# Side-chain replacements in a minibinder for a RelE/ParE toxin

How can a small protein grip a surface that combines a β-strand, greasy helical patches and scattered charges? Backbone groups need hydrogen-bond partners, nonpolar side chains need a close fit, and charges need compensation for any water they shed. Here the surface belongs to a RelE/ParE family toxin from a type II toxin-antitoxin system of Longimicrobium sp., and the binder has 87 residues.

Target sequence: MDDSVKVLTSPWYMLELRALPRDHQDQIQRKLIAFAAKGWSAAMADQTVKHLQDGIYELRVLAHGPAFRLLFFVVPGRRPRLIVVTTCAAKSLTLKRRLLDAEIRRAKGRRTAWMENDKKDEEGTDER

Starting binder: SVESQLEKLRKLVESKAKLEELEFKKHENGVYSLSVRFKRKNGEIIPIMLILQSKVPGGDKSNVSDEDVEADIRFFIKYVRRQLNRQ

Folding the sequences together gives this model.
């Protein structure tokens, strides 16, 4: 079975990532690479990746000290499965349910913006 | 070739923006990453990365199919072009 996952990062996520100390950046990037190596089914089965709400998923990164959540969505209709990472949030910023809900709303908004831009660009590309 | 596709990506970005970083990197277990960072004329910094795994059993072969890698680079080039075309 083709369990491959392509991971595309968004500019919002990359700017959030680069604002973190280098050690945390490296740990987070290693977890994304490990996710790609593991594939979708295994990552879901062992809770590396969890569905949160409305097609927003979480990849959990445990580090010495703080923990991080990477929020992502799955682009419909793409094979192999393509995910887009919208958000990098520190656990200290999302310890409470209300904070997690705010990060999910942010990820949904970024998904909407990403999908609208992708749709517009594809329409222009199709004419070429 | 992979190298010709990476040069196409470099030329594409340089034609519309200031290229600050372009990196194609092999990681463990047959995972690759391709990243660019560019600066639009308005000063906005756009960093983008694609991470992917070869589906070859074992995932650690040094000579993953060049055709598969080229196809992924072509996908990334299309995505970067869309980002360059944004206002």
């Amino acid at each position: 079975m083709d369990d491959s996952v392509k991971v595309l990062t968004s500019p919002w996520y990359m700017l959030e990532l680069r604002a973190l100390p280098r050690d945390h950046q490296d740990q987070i990037q290693r977890k994304l690479i490990a996710f790609a190596a593991k594939g979708w089914s295994a990552a879901m089965a062992d809770q590396t990746v969890k569905h949160l709400q409305d097609g927003i998923y979480e990849l959990r990164v445990l580090a010495h000290g703080p923990a991080f959540r990477l929020l992502f969505f799955v682009v419909p209709g793409r094979r192999p499965r393509l995910i887009v990472v919208t958000t990098c949030a520190a656990k200290s910023l999302t310890l409470k349910r209300r904070l997690l809900d705010a990060e999910i709303r942010r990820a949904k908004g970024r998904r909407t913006a990403w999908m609208e831009n992708d749709k517009k660009d594809e329409e222009g590309t199709d004419e070429r | 070739s992979v190298e010709s596709q990476l040069e196409k990506l470099r030329k594409l970005v340089e034609s519309k923006a200031k290229l600050e970083e372009l990196e194609f990197k092999k990681h463990e277990n047959g995972v690759y990453s391709l990243s660019v960072r560019f600066k639009r004329k308005n000063g906005e910094i756009i960093p983008i990365m694609l991470i992917l795994q070869s589906k070859v059993p074992g995932g650690d072969k040094s000579n993953v199919s060049d055709e598969d890698v080229e196809a992924d680079i072509r996908f990334f080039i299309k995505y970067v072009r869309r980002q360059l075309n944004r206002q």

All structures here are modeled, so every effect on binding is a prediction, not a measurement.

Initially, the binder's third strand pairs with target Val7 and Thr9, its sheet meets the target helix bearing Ile33, and its second helix reaches target Leu8 and Trp114. Each variant is built from and compared with the template, the best design so far.

## V36G+M49E

Problem: What happens when binder Val36, in strand 2, becomes glycine and Met49, in strand 3, becomes glutamate?

Solution: The pair is predicted to be deleterious. Glu49 keeps the backbone hydrogen bonds to target Thr9, but trades methionine's packing against Thr9 and Gln29 for a hydrogen bond to Gln29. Position 36 makes no steady target contact either way, though glycine may weaken the sheet. Either replacement could be responsible.

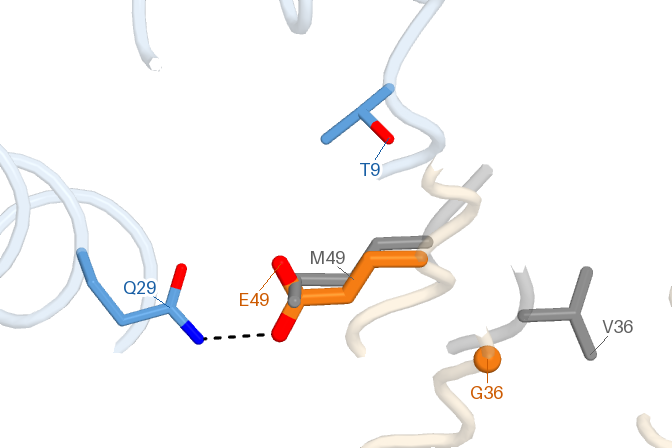
V36G+M49E beside target Thr9 and Gln29, with old side chains gray, new ones orange and target residues blue. Only one of the repeated predictions is pictured each time, with dashes for its possible hydrogen bonds; the text follows the consensus of the predictions, so the two can differ.

## I46V

Problem: Does shortening binder Ile46, in strand 3, matter?

Solution: The change is predicted to be neutral. Valine loses contact with target Pro11, and binder Arg86 leaves target Asn117, suggesting that neither contact is essential.

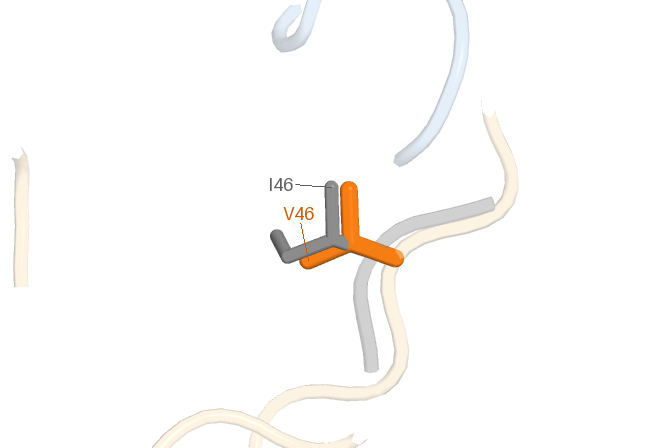
I46V with the old binder overlaid on the new pose, and no target residue near enough to draw.

## I46E

Problem: How does a negative charge fare at the same position?

Solution: Glutamate is also predicted to be neutral. It rests against target Pro11 as isoleucine did, presumably through its methylene groups, while binder Arg86 again leaves target Asn117.

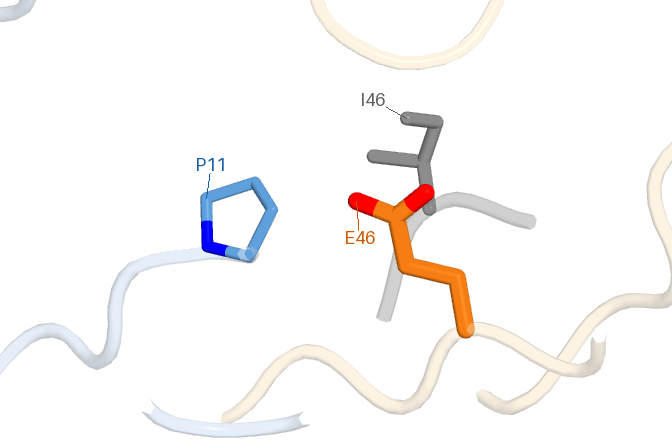
I46E beside target Pro11.

## F75Y+R81Y

Problem: What do tyrosines at positions 75 and 81 of binder helix 2 do?

Solution: Their predicted effect is neutral. Tyr75 settles against target Arg78 and Leu82, which phenylalanine only grazed, and Tyr81 brushes target Glu127. Binder Gln53 meanwhile loses its hydrogen bond to the backbone of target Ala37, so gains and losses may cancel.

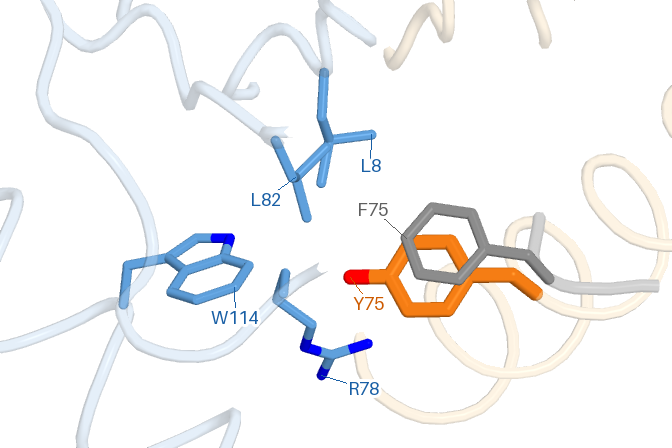
F75Y among target Leu8, Arg78, Leu82 and Trp114.

## R82S

Problem: What follows from exchanging binder Arg82, in helix 2, for serine?

Solution: This replacement is predicted to be neutral. Packing against target Asp121 gives way to a hydrogen bond with it, apparently an even trade.

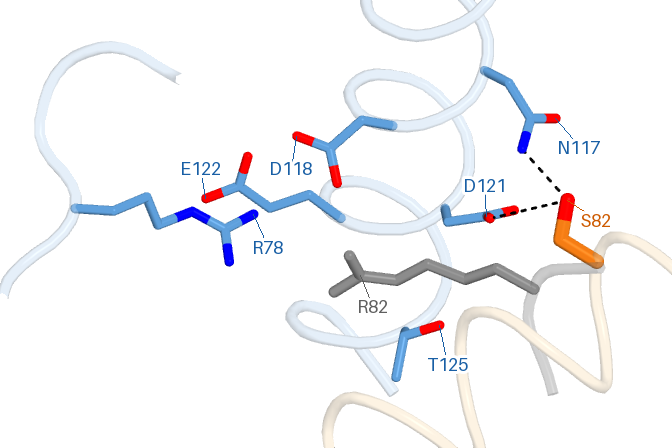
R82S near target Asp118 and Asp121.

## L52I+R82K

Problem: How does lysine fare there, alongside isoleucine for binder Leu52 in strand 3?

Solution: The combination is predicted to be beneficial and becomes the template. Lys82 lies against target Asp118 and Asp121, forming a salt bridge with Asp118 that arginine lacked. Ile52 retains leucine's contact with target Lys6, and its β-branched shape suits a strand. Both could contribute.

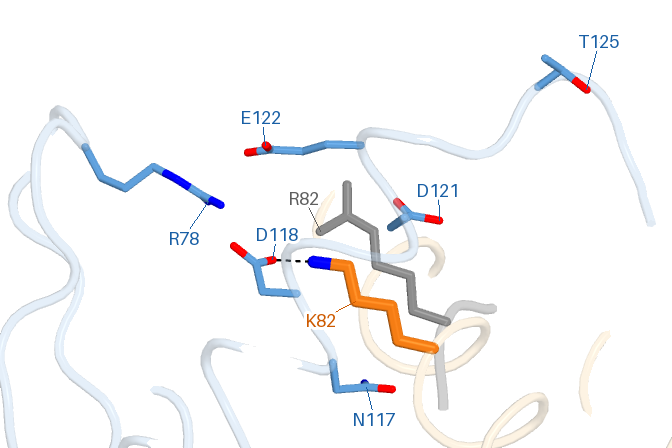
R82K near target Asp118 and Asp121.

## V31G

Problem: What is the effect of glycine in place of binder Val31, in strand 2?

Solution: It is predicted to be strongly deleterious. Valine nestles against target Ile33, Ala36 and Ala37, whereas glycine holds none of them, and binder Gln53 loses its hydrogen bond to Ala37. Removing the side chain probably leaves a nonpolar gap and may loosen the strand.

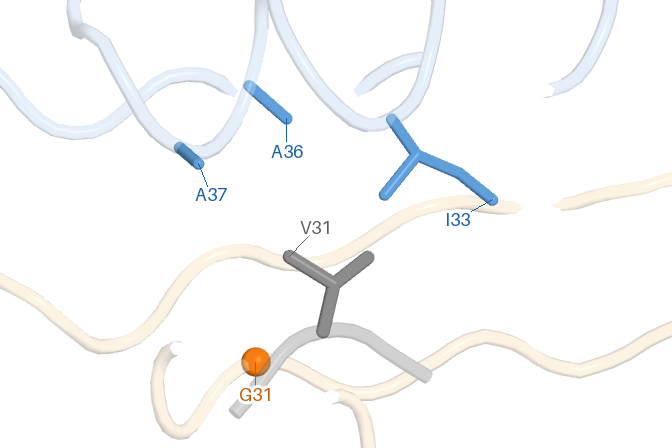
V31G facing target Ile33, Ala36 and Ala37.

## N29S+L50F

Problem: What if binder loop residue Asn29 shrinks to serine while Leu50, in strand 3, grows to phenylalanine?

Solution: The prediction is neutral. Ser29 skims target Ala37 as asparagine did. Phe50 extends leucine's contact with target Leu8 to Lys6 and Val7, and binder Glu44 gains a salt bridge to target Arg18. However, binder Ile46 and Pro47 lose target Pro11 and Met14, respectively, perhaps offsetting the gains.

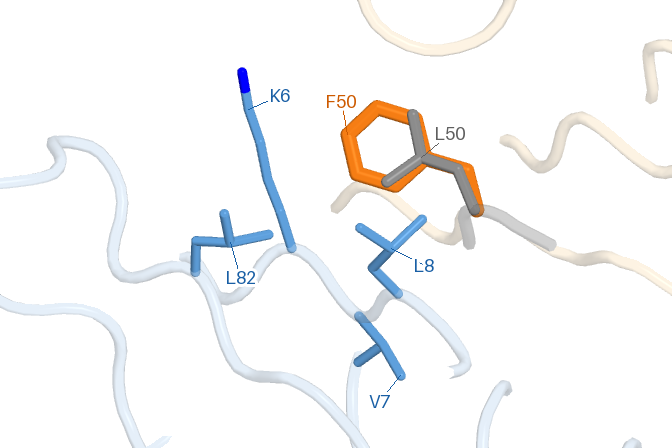
L50F beside target Lys6, Val7, Leu8 and Leu82.

## I52V+F76K

Problem: How does the binder respond to valine at position 52 and lysine for Phe76 in helix 2?

Solution: Together they are predicted to be deleterious. Val52 still meets target Lys6, but Lys76 loses phenylalanine's contact with target Leu8. Uncovering that leucine is a plausible cause, although the replacements are not tested separately.

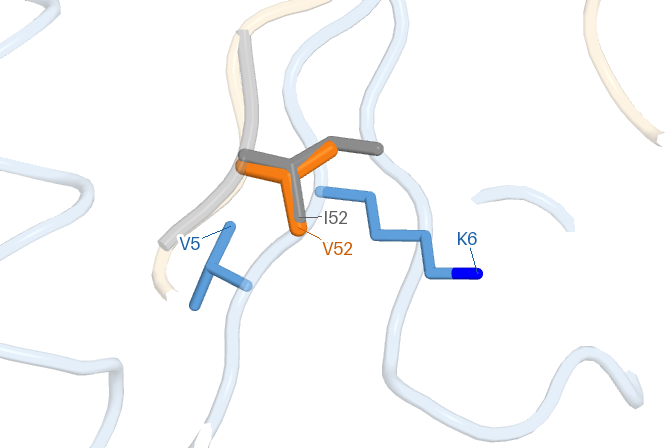
I52V beside target Val5 and Lys6.

## I52E+Q53V

Problem: What comes of placing glutamate and valine at these neighboring positions in binder strand 3?

Solution: This variant is predicted to be deleterious. Glu52 touches target Lys6 without forming a salt bridge. Val53 gives up glutamine's hydrogen bond and packing with target Ala37, only grazing Ser4, Val5 and Ala36. An unpaired charge or a poorer fit could explain the result.

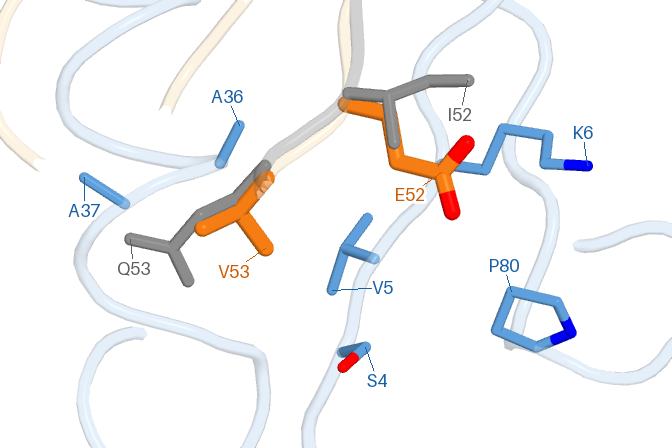
I52E+Q53V near target Ser4, Val5, Lys6, Ala36 and Ala37.

## I77R

Problem: Does arginine in place of binder Ile77, in helix 2, make a difference?

Solution: Arginine is predicted to be beneficial and joins the template. Isoleucine had no steady target contact. Arg77 only brushes target Asp126, but binder Arg81, a helical turn away, gains a salt bridge to it. Extra positive charge may help attract the target's acidic tail.

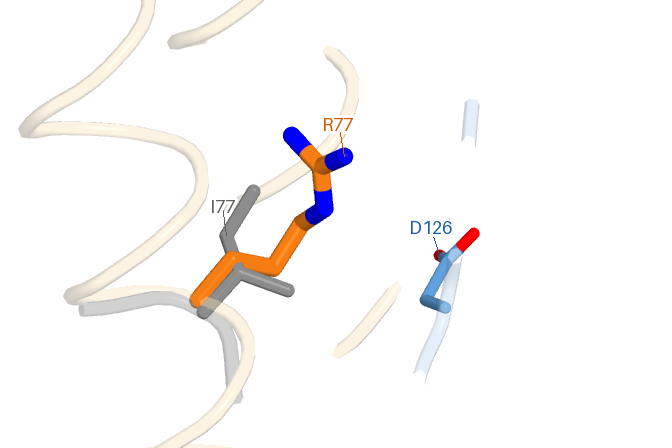
I77R near target Asp126.

## V31L+R86H

Problem: What happens with leucine at binder position 31 and histidine for Arg86, near the C-terminus?

Solution: The predicted effect is deleterious. Leu31 keeps target Ala36 and Ala37 but loses Ile33, as does binder His27, suggesting a poorer fit than valine's. His86 hardly reaches target Asn117, and the bridge from binder Arg81 to target Asp126 disappears. The penalty cannot be assigned to one replacement.

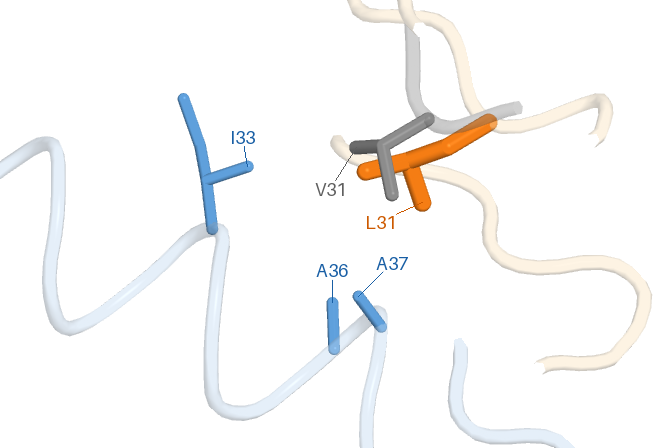
V31L facing target Ile33, Ala36 and Ala37.

## N29Y+K55Y

Problem: How do tyrosines fare at binder loop positions 29 and 55?

Solution: They are predicted to be strongly deleterious. Tyr29 presses against target Ala37 more than asparagine did. Tyr55 grazes target Met1 and Ser4, whereas the template's lysine has no steady partner. These contacts do not explain so large a penalty.

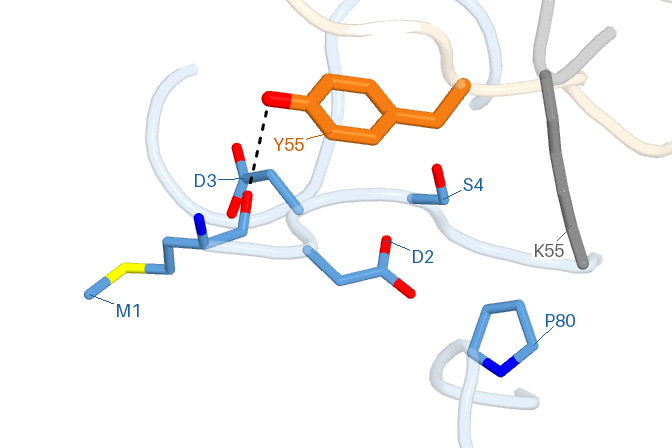
K55Y near target Met1 and Ser4.

## I48K

Problem: What does lysine do in place of binder Ile48, in strand 3?

Solution: Lysine is predicted to be deleterious. Light contact with target Thr9 and Pro11 shifts to Thr9 and Met14. Binder Ile46 loses target Pro11 and binder Gln53 loses target Ala37, though binder Arg86 gains a hydrogen bond to target Asn117. A flexible, charged residue may support the pairing strand less well than isoleucine.

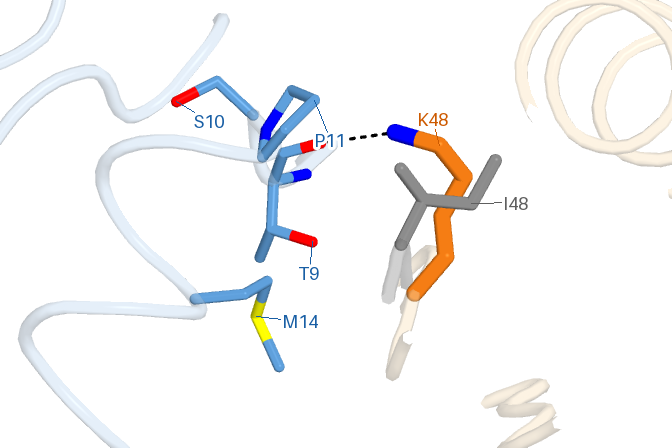
I48K near target Thr9, Pro11 and Met14.

## F24Y+Y79E

Problem: What results from tyrosine for binder Phe24, in strand 1, with glutamate for Tyr79, in helix 2?

Solution: The pair is predicted to be beneficial and is carried forward. Position 24 has no steady target contact before or after. Glu79 still touches target Leu8, but loses tyrosine's packing and hydrogen bond with Trp114 and sits near the like-charged Asp118. Those local changes do not explain the gain. Elsewhere, binder Glu21 forms a salt bridge with target Arg18 and binder Met49 gains packing with target Thr9, so a small repositioning may be responsible.

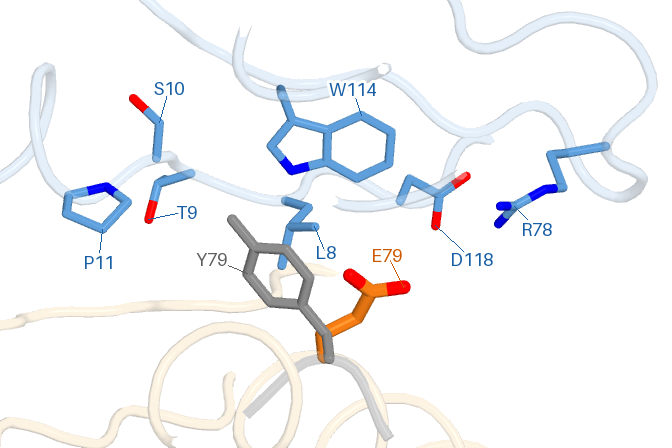
Y79E among target Leu8, Trp114 and Asp118.

## I46V+Q53A

Problem: What if binder Ile46 and Gln53, both in strand 3, are shortened together?

Solution: The variant is predicted to be neutral. Val46 keeps target Pro11 this time, and binder Pro47 gains target Arg18. Ala53 loses the hydrogen bond to target Ala37 and only skims Val5, Ala36 and Ala37, suggesting that this bond is dispensable.

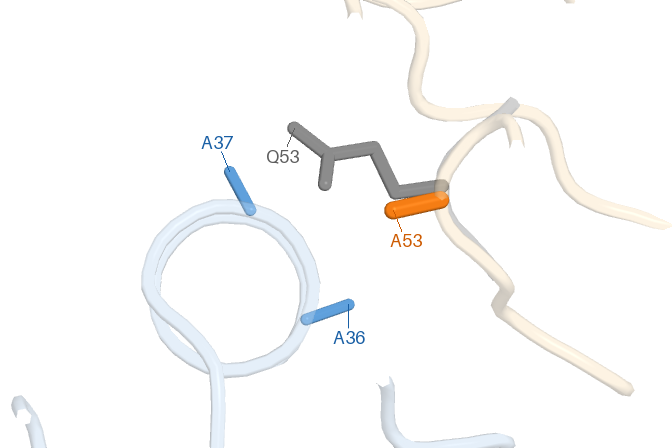
Q53A beside target Ala36 and Ala37.

## What this target wants

The best design carries F24Y+L52I+I77R+Y79E+R82K. It is predicted to bind far better than the starting binder, and its interface is modeled with confidence.

Final binder: SVESQLEKLRKLVESKAKLEELEYKKHENGVYSLSVRFKRKNGEIIPIMLIIQSKVPGGDKSNVSDEDVEADIRFFRKEVRKQLNRQ

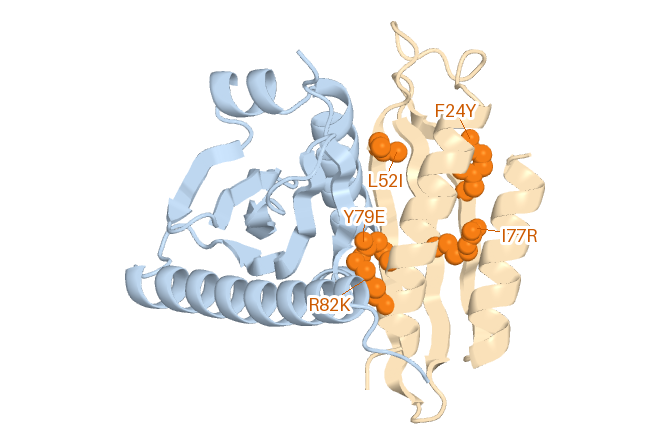
The final complex, with the target pale blue, the binder pale orange and side chains that differ from the start as orange spheres.

The predictions favor strand pairing, from binder Met49 and Ile51 to target Thr9 and Val7, surrounded by nonpolar side chains. The clearest need is a compact hydrophobic residue at binder position 31, where valine fits target Ile33, Ala36 and Ala37. Binder Leu50 and Phe76 cover target Leu8, and isoleucine suits binder positions 48 and 52.

Around this core, the favored designs pair charges: binder Asp72 with target Lys6, binder Lys82 with target Asp118, and binder Glu21 with target Arg18. Arginine is favored at binder position 77, near the acidic tail, while position 46 tolerates valine or glutamate.

The models argue against glycine at binder position 31 and lysine at 48. Tyrosines at both 29 and 55 are also best avoided, and charges at 49, 52 or 76 deserve caution, although each appears only alongside another replacement. Added contact alone does not ensure better predicted binding.